# Tuning a nanobody against a bacterial KTSC domain

The target is a bacterial KTSC domain-containing protein.

Target sequence: MHGLDSLSLAAAGYDAREKELTLAFRHGGIYRYFGVPRRAYRALMRAESKGQFFTGQIRGHYRFEKLDSP

Starting nanobody (VHH): QVQLVESGGGLVQAGGSLTLSCVASGRTSGIFEIGWFRQAPGKEREFVAAIRWYGGSTNYADSVKGRFTISRDDAKNTVYLQMNSLKPEETAVYYCAAELFVWFDNPDGDYAYWGQGTQVTVSS

Co-folded model of the target and the binder:
């Protein structure tokens, strides 16, 4: 209930060719989401609350994996 | 701020090989992707290869698939481009470029950085 809303989204990277959205969280690491259309990325970048947008529109809607730091 | 320095360019005969290096420094944790681009005289700059900073996924232009390999040495913050079976039309200045993550607390920042380039000349 409180998990991902307490995480600070810090940054995003998007690869339109692969439809891959990569999200960096202040305390939760880096996650890659698959099959994310460019319109979803653009909506995230325009959202007033990135955390609320993530919870409502990204989390649970796309397959993902956690990435290790290099 | 990220700085990129290319090296490894030079003169090579057709069919030969070269390895280019791109050393990244500065705030490298913010890098999303490092790519290689090239520009021949009188032509537009074109994409060659890229590697995702996190996760290591690679992507190549069709014209170089099977001959070029991009890789990364995490300990040295260095990206390599191994170029095999070089052709004269691949004579160009080769540039590395970094695309950064877009930071939400700095939406107007610069998110692309370029090196100064290294000349590759492939002779017949």
């Amino acid at each position: 209930m409180h998990g991902l809303d307490s995480l600070s989204l810090a940054a995003a990277g998007y690869d339109a060719r692969e439809k891959e959205l990569t999200l960096a969280f202040r305390h939760g690491g880096i996650y890659r989401y698959f099959g994310v259309p460019r319109r979803a990325y653009r909506a995230l970048m325009r959202a007033e609350s990135k955390g609320q947008f993530f919870t409502g529109q990204i989390r649970g809607h796309y397959r993902f994996e956690k990435l290790d730091s290099p | 701020q990220v700085q990129l320095v290319e090296s490894g360019g030079g003169l090579v005969q057709a069919g030969g090989s070269l390895t280019l290096s791109c050393v990244a420094s500065g705030r490298t944790s913010g890098i999303f992707e490092i790519g290689w681009f090239r520009q021949a005289p009188g032509k537009e700059r074109e994409f060659v290869a890229a590697i995702r900073w996190y996760g290591g996924s690679t992507n190549y232009a069709d014209s170089v698939k099977g001959r070029f390999t991009i890789s990364r040495d995490d300990a040295k913050n260095t990206v390599y481009l191994q170029m095999n079976s070089l052709k004269p039309e691949e004579t160009a200045v080769y540039y590395c470029a970094a695309e950064l993550f877009v930071w939400f607390d700095n939406p107007d920042g610069d998110y692309a950085y370029w090196g100064q380039g290294t000349q590759v000349t492939v002779s017949s």

Both chains are numbered sequentially, without an antibody numbering scheme. All structures and binding outcomes here are computed, and none has been tested by experiment.

The site centers on the target's strand from A10 to D15. Around it lie strand residues T22, I30 and R32, helix residues M45 and K50, and loop residues including R17, R26 and L67 to P70. The nanobody approaches it with all three CDR loops. Each variant is compared with the baseline, the best design so far.

## Y54H and E99Q

With Y54H and E99Q, the binder is predicted to bind much less tightly. In the baseline, Y54 of CDR2 rests against the target's I30, L67, S69 and P70, while E99 of CDR3 only grazes target Y14. The variant shrinks a ring and removes a charge, and it cannot be placed reliably on the target. Either change could be responsible, and both are dropped.

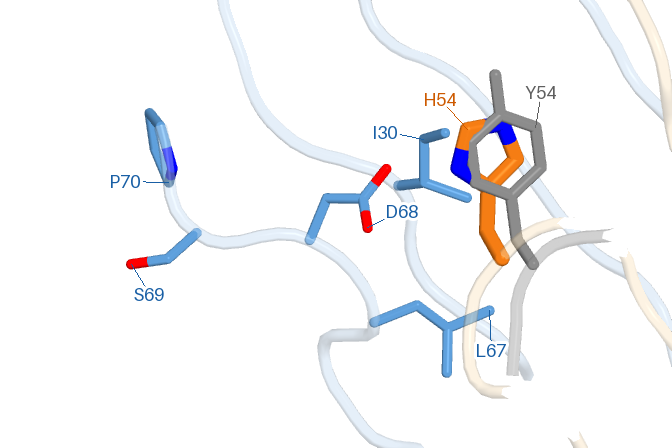
Y54H beside target I30 and L67 to P70, with the old side chain in gray, the new one in orange and target residues in blue. In every panel, a dashed line is a polar contact in that particular model; a bond that most other predictions lack is treated as absent in the text.

## F104W

F104W is expected to weaken binding sharply. F104 of CDR3 nestles among the target's L9, A10, A11, A12, M45 and K50, and its backbone hydrogen-bonds to that of A10. Tryptophan yields no dependable model of the complex, perhaps because its double ring is too large for this mostly nonpolar pocket.

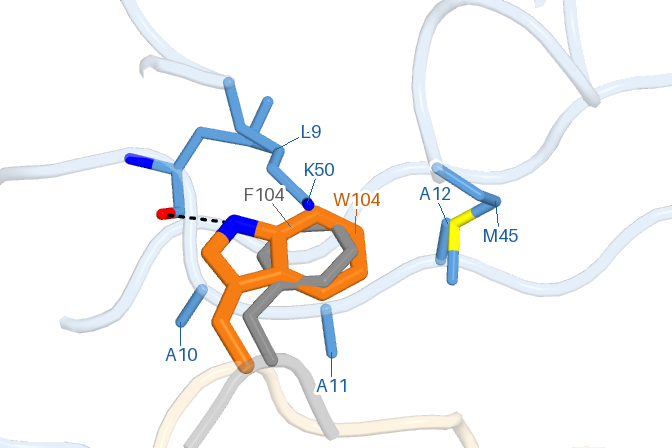
F104W among target L9 to A12, M45 and K50.

## Y54S

The prediction for Y54S is a setback. S54 makes a backbone hydrogen bond with target R32 but gives up tyrosine's contacts with I30, L67, S69 and P70. In the binder's framework, F47 gains target R17 and D74 loses P70. A small polar residue probably leaves too much of this hydrophobic patch uncovered.

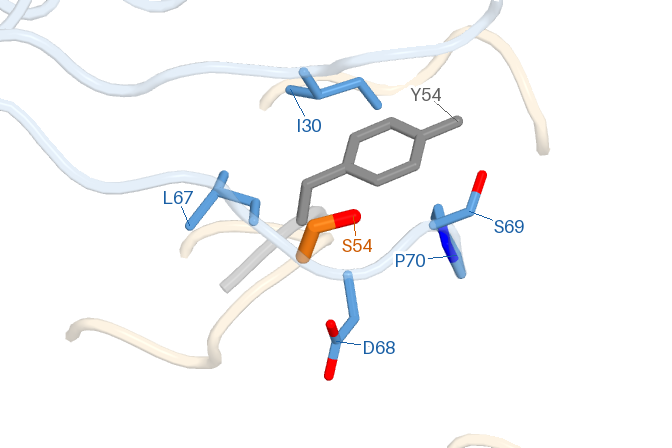
Y54S near target I30 and L67 to P70.

## R52S and Y54V

No effect on affinity is expected from R52S with Y54V. In CDR2, R52 trades salt bridges with target D15 and E20 for a serine hydrogen bond to R32. V54 keeps contact with I30, L67 and P70 and adds a backbone hydrogen bond with R32. Binder F47 and N59 reach target R17 and E18, while D74 loses P70.

Valine's nonpolar branches may cover the patch adequately, though gains and losses could be canceling across the two changes. The baseline stays.

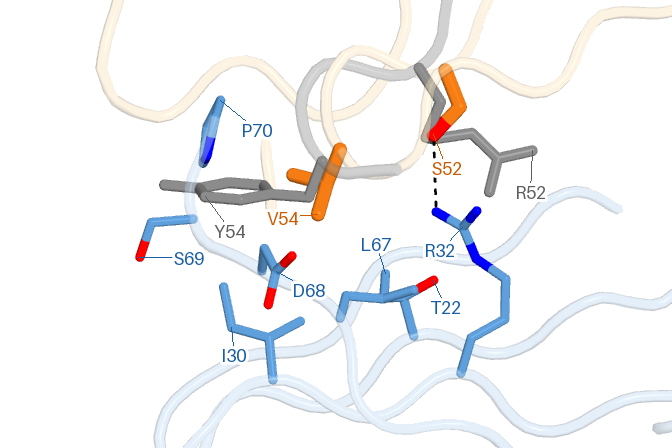
R52S and Y54V with target T22, I30, R32 and L67 to P70.

## R52K and G55W

Judged against the baseline, R52K with G55W improves predicted binding. K52 keeps the salt bridge to target D15 and lies against that residue, but loses E20. G55 hardly reaches target R32 and L67, whereas W55 lays a broad ring on T22 and L67.

Elsewhere, binder E33 gains a salt bridge to target R17, and F47 also meets R17. Y54 withdraws from I30 and S69, and D74 from P70. The added nonpolar coverage is a plausible cause of the gain, but neither change is tested alone. Both enter the baseline.

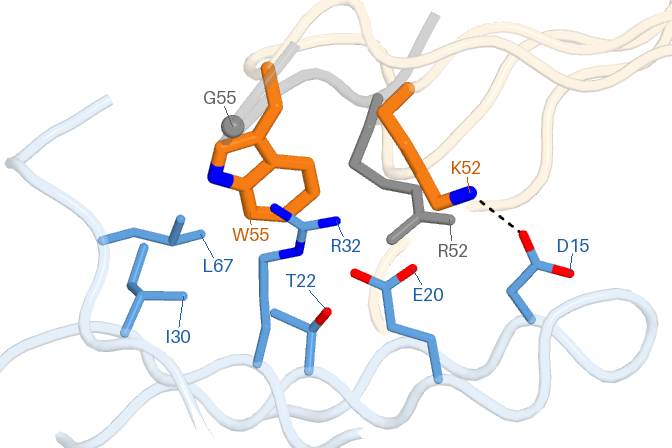
R52K and G55W with target D15, E20, T22, I30, R32 and L67.

## D105E

Relative to the new baseline, D105E makes a poorer predicted binder. D105 of CDR3 forms a salt bridge with target R26, and so does glutamate. The contacts do not explain the loss, although a longer, more flexible side chain may cost more to hold in place.

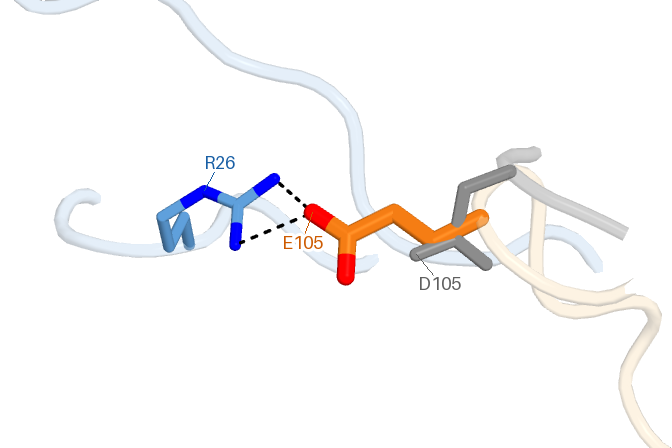
D105E beside target R26.

## F101Y

With F101Y, the modelled binder holds the target far less tightly. Either ring at this CDR3 position lies on target A12, G13 and T22, but in the variant binder W55 loses its contact with T22. The extra hydroxyl may crowd the interface or be buried without a partner. The contacts alone hardly account for so large a drop.

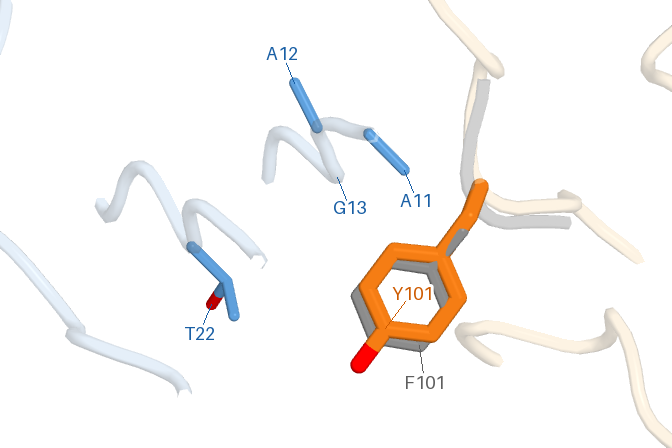
F101Y over target A11, A12, G13 and T22.

## G109P

G109P is expected to improve binding. Neither glycine nor proline at this CDR3 position makes lasting contact with the target, so the contacts offer no explanation. Proline restricts the backbone and might steady the loop in its binding shape. P109 joins the baseline.

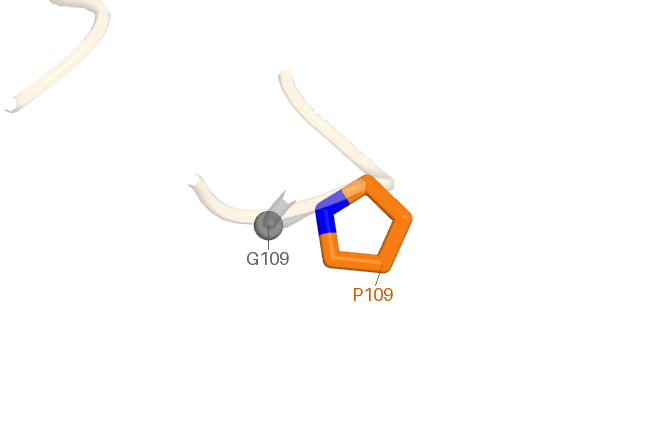
G109P, with no target residue close enough to be drawn.

## F104L

For F104L, the prediction is a setback. Leucine keeps the backbone hydrogen bond to target A10 and most of the pocket contacts, but no longer reaches A12. Neighboring binder W103 also loses A10. Leucine is suitably hydrophobic, yet seems to fill the space less fully than a phenyl ring.

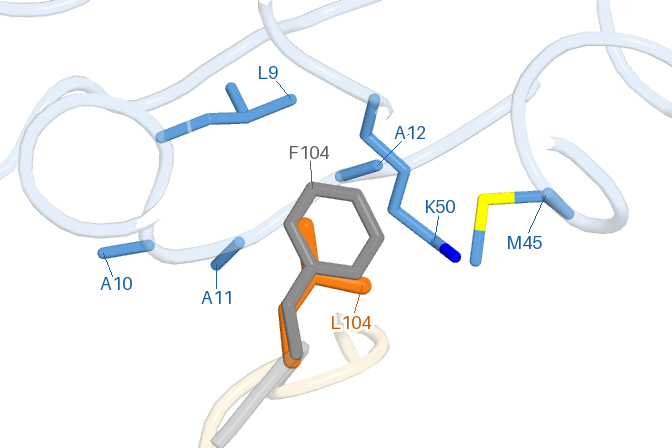
F104L among target L9 to A12, M45 and K50.

## F32L and D105H

The predicted effect of F32L with D105H is strongly detrimental. In the baseline, F32 of CDR1 covers target G13, Y14 and T22, and D105 pairs with R26. The variant removes both the phenyl ring and the negative charge, and no trustworthy binding arrangement emerges. This comparison cannot divide the loss between them.

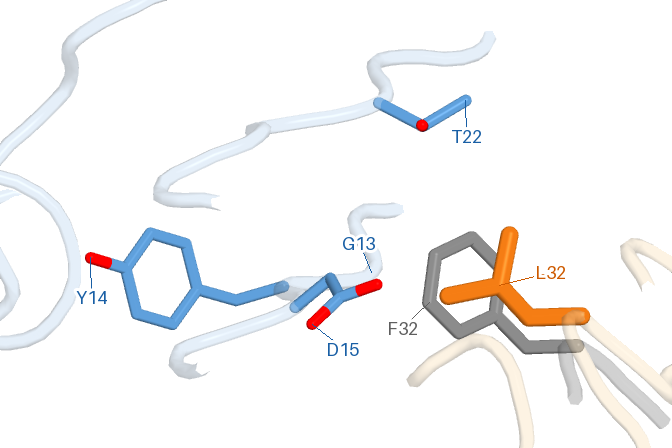
F32L beside target G13, Y14, D15 and T22.

## Y54F

Against the baseline, Y54F leaves predicted binding essentially unchanged. With W55 beside it, Y54 now touches only target P70, and phenylalanine does the same. The hydroxyl therefore seems dispensable here. The baseline keeps tyrosine.

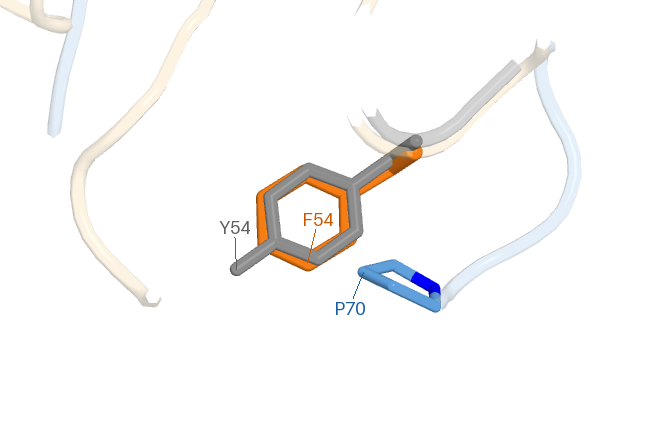
Y54F against target P70.

## F32Y and F104G

F32Y and F104G together make a far poorer predicted binder. Tyrosine adds a hydroxyl to the ring lying on target G13, Y14 and T22, while glycine removes the side chain that fills the pocket by M45 and K50. The complex cannot be modelled with confidence. Emptying the pocket is a likely cause, but the effect of F32Y alone is unknown.

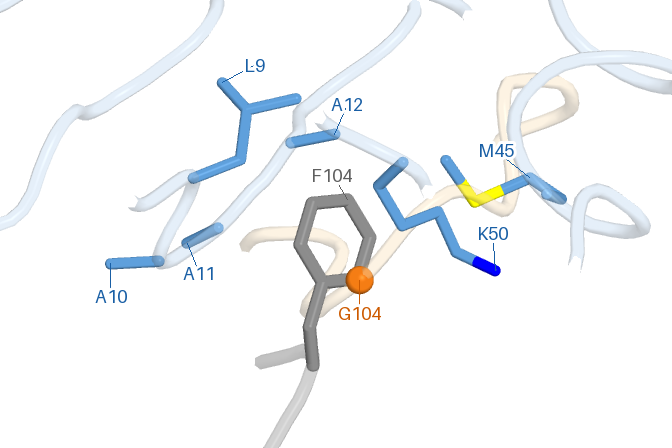
F104G, with the variant laid onto the earlier design's pose, among target L9 to A12, M45 and K50.

## G30R

With G30R, the binder is predicted to bind more tightly. This CDR1 position has no persistent target contact before or after. Nearby, binder F32 shifts from target T22 to D15, and F101 gains contact with T22. Replacing a flexible glycine may adjust how the loop sits, but the contacts do not establish the cause. R30 is carried forward.

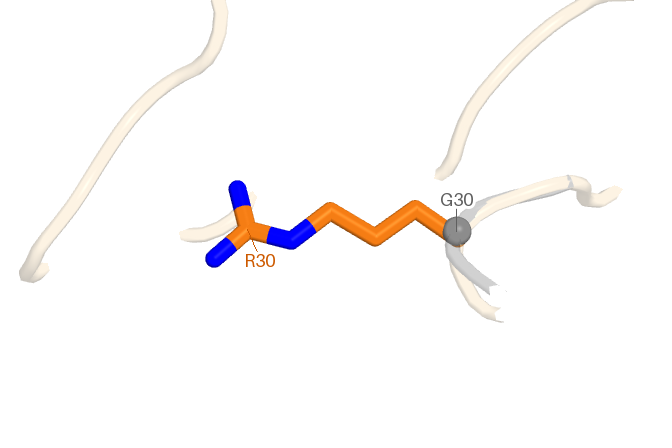
G30R, with no target residue near enough to be shown.

## F104S

F104S is expected to weaken binding greatly. Serine is small and polar, ill suited to replacing a ring held among target L9 to A12, M45 and K50, and the variant has no reliable placement. Together with the leucine and tryptophan results, this suggests a pocket that selects for both size and hydrophobicity.

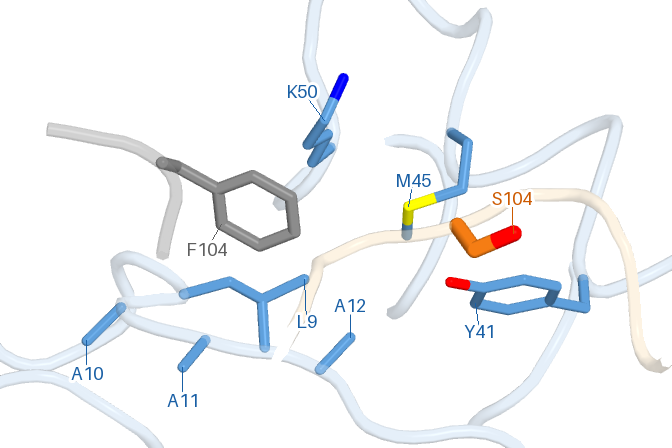
F104S, with the variant laid onto the earlier design's pose, among target L9 to A12, Y41, M45 and K50.

## D105Y

D105Y comes out as a predicted setback. Tyrosine leans against target R26 but cannot form a salt bridge. Binder W55 gains target R32 while losing I30 and a hydrogen bond to the backbone of D68, and F101 gains A12. Since glutamate also falls short, this position probably benefits from aspartate's short reach as well as its charge.

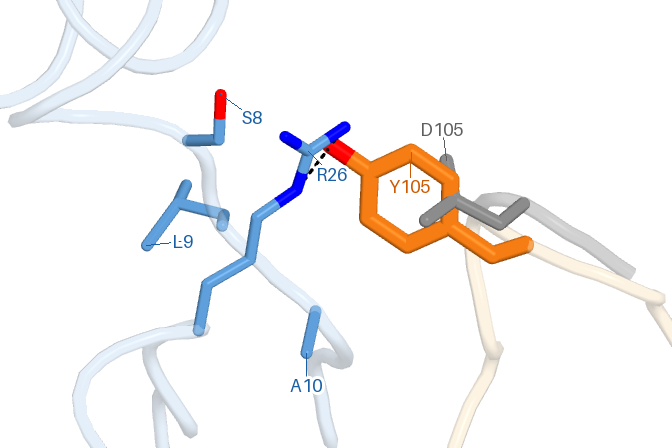
D105Y near target S8, L9, A10 and R26.

## W103Y

No effect on affinity is expected from W103Y. W103 of CDR3 spans target A10 and A11. Tyrosine keeps only A11, while binder F101 picks up A12. A smaller aromatic ring seems sufficient here, but brings no gain, so tryptophan stays.

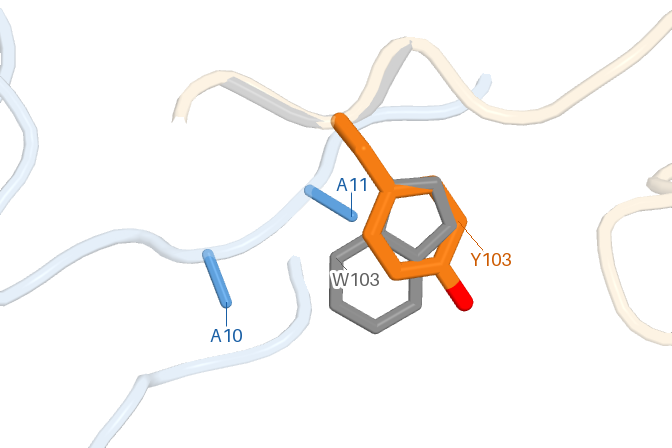
W103Y beside target A10 and A11.

## F32L

Compared with the baseline, F32L greatly diminishes predicted binding. F32 now lies across target G13, Y14 and D15, and leucine gives no convincing bound structure. Glycine's lack of a side chain leaves a flat surface that probably suits a ring better than a branched chain. This change alone could account for the earlier loss with F32L and D105H.

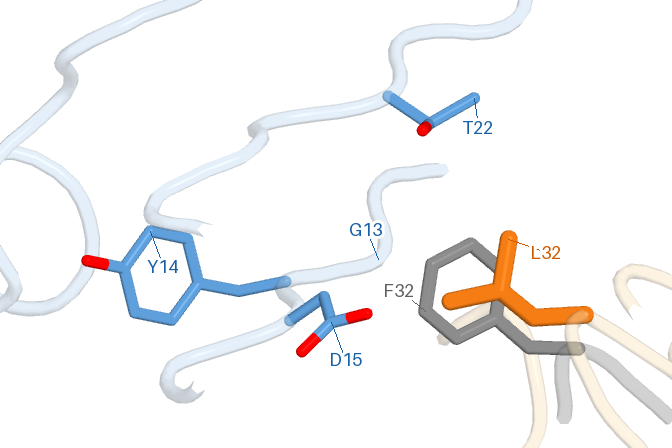
F32L next to target G13, Y14, D15 and T22.

## The final design

The best design carries G30R, R52K, G55W and G109P. It has a confidently modelled interface and is predicted to bind far better than the starting nanobody.

Final sequence: QVQLVESGGGLVQAGGSLTLSCVASGRTSRIFEIGWFRQAPGKEREFVAAIKWYWGSTNYADSVKGRFTISRDDAKNTVYLQMNSLKPEETAVYYCAAELFVWFDNPDPDYAYWGQGTQVTVSS

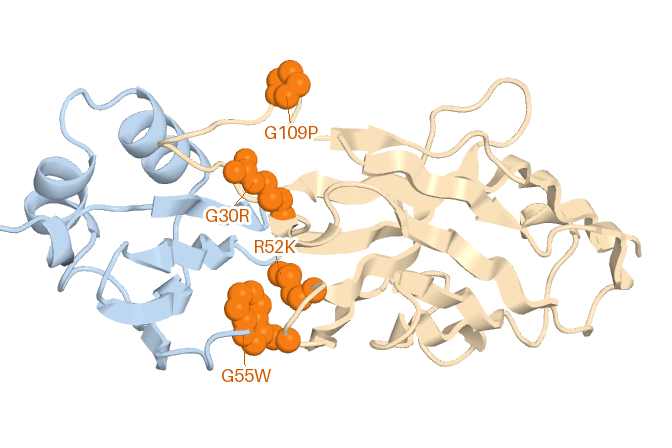
The final complex, with the target in pale blue, the binder in pale orange and side chains that differ from the start as orange spheres.

## What this target wants from a binder

The predictions favor phenylalanine at binder positions 32, 101 and 104. F32 and F101 cover the strand around target G13, and F104 fills the pocket by M45 and K50. Binder V102 and F104 also hydrogen-bond, backbone to backbone, with target A12 and A10. Position 103 accepts tryptophan or tyrosine.

In CDR2, the favored pairing is K52, facing target D15, with W55, covering T22, I30 and L67. Position 54 tolerates either tyrosine or phenylalanine against target P70. Opposite target R26, the short acid D105 does best. R30 and P109 improve the predictions without steady target contact, possibly by shaping their loops.

The models argue against larger, smaller or polar replacements at 104, leucine at 32, an added hydroxyl at 101, serine at 54, and glutamate or tyrosine at 105.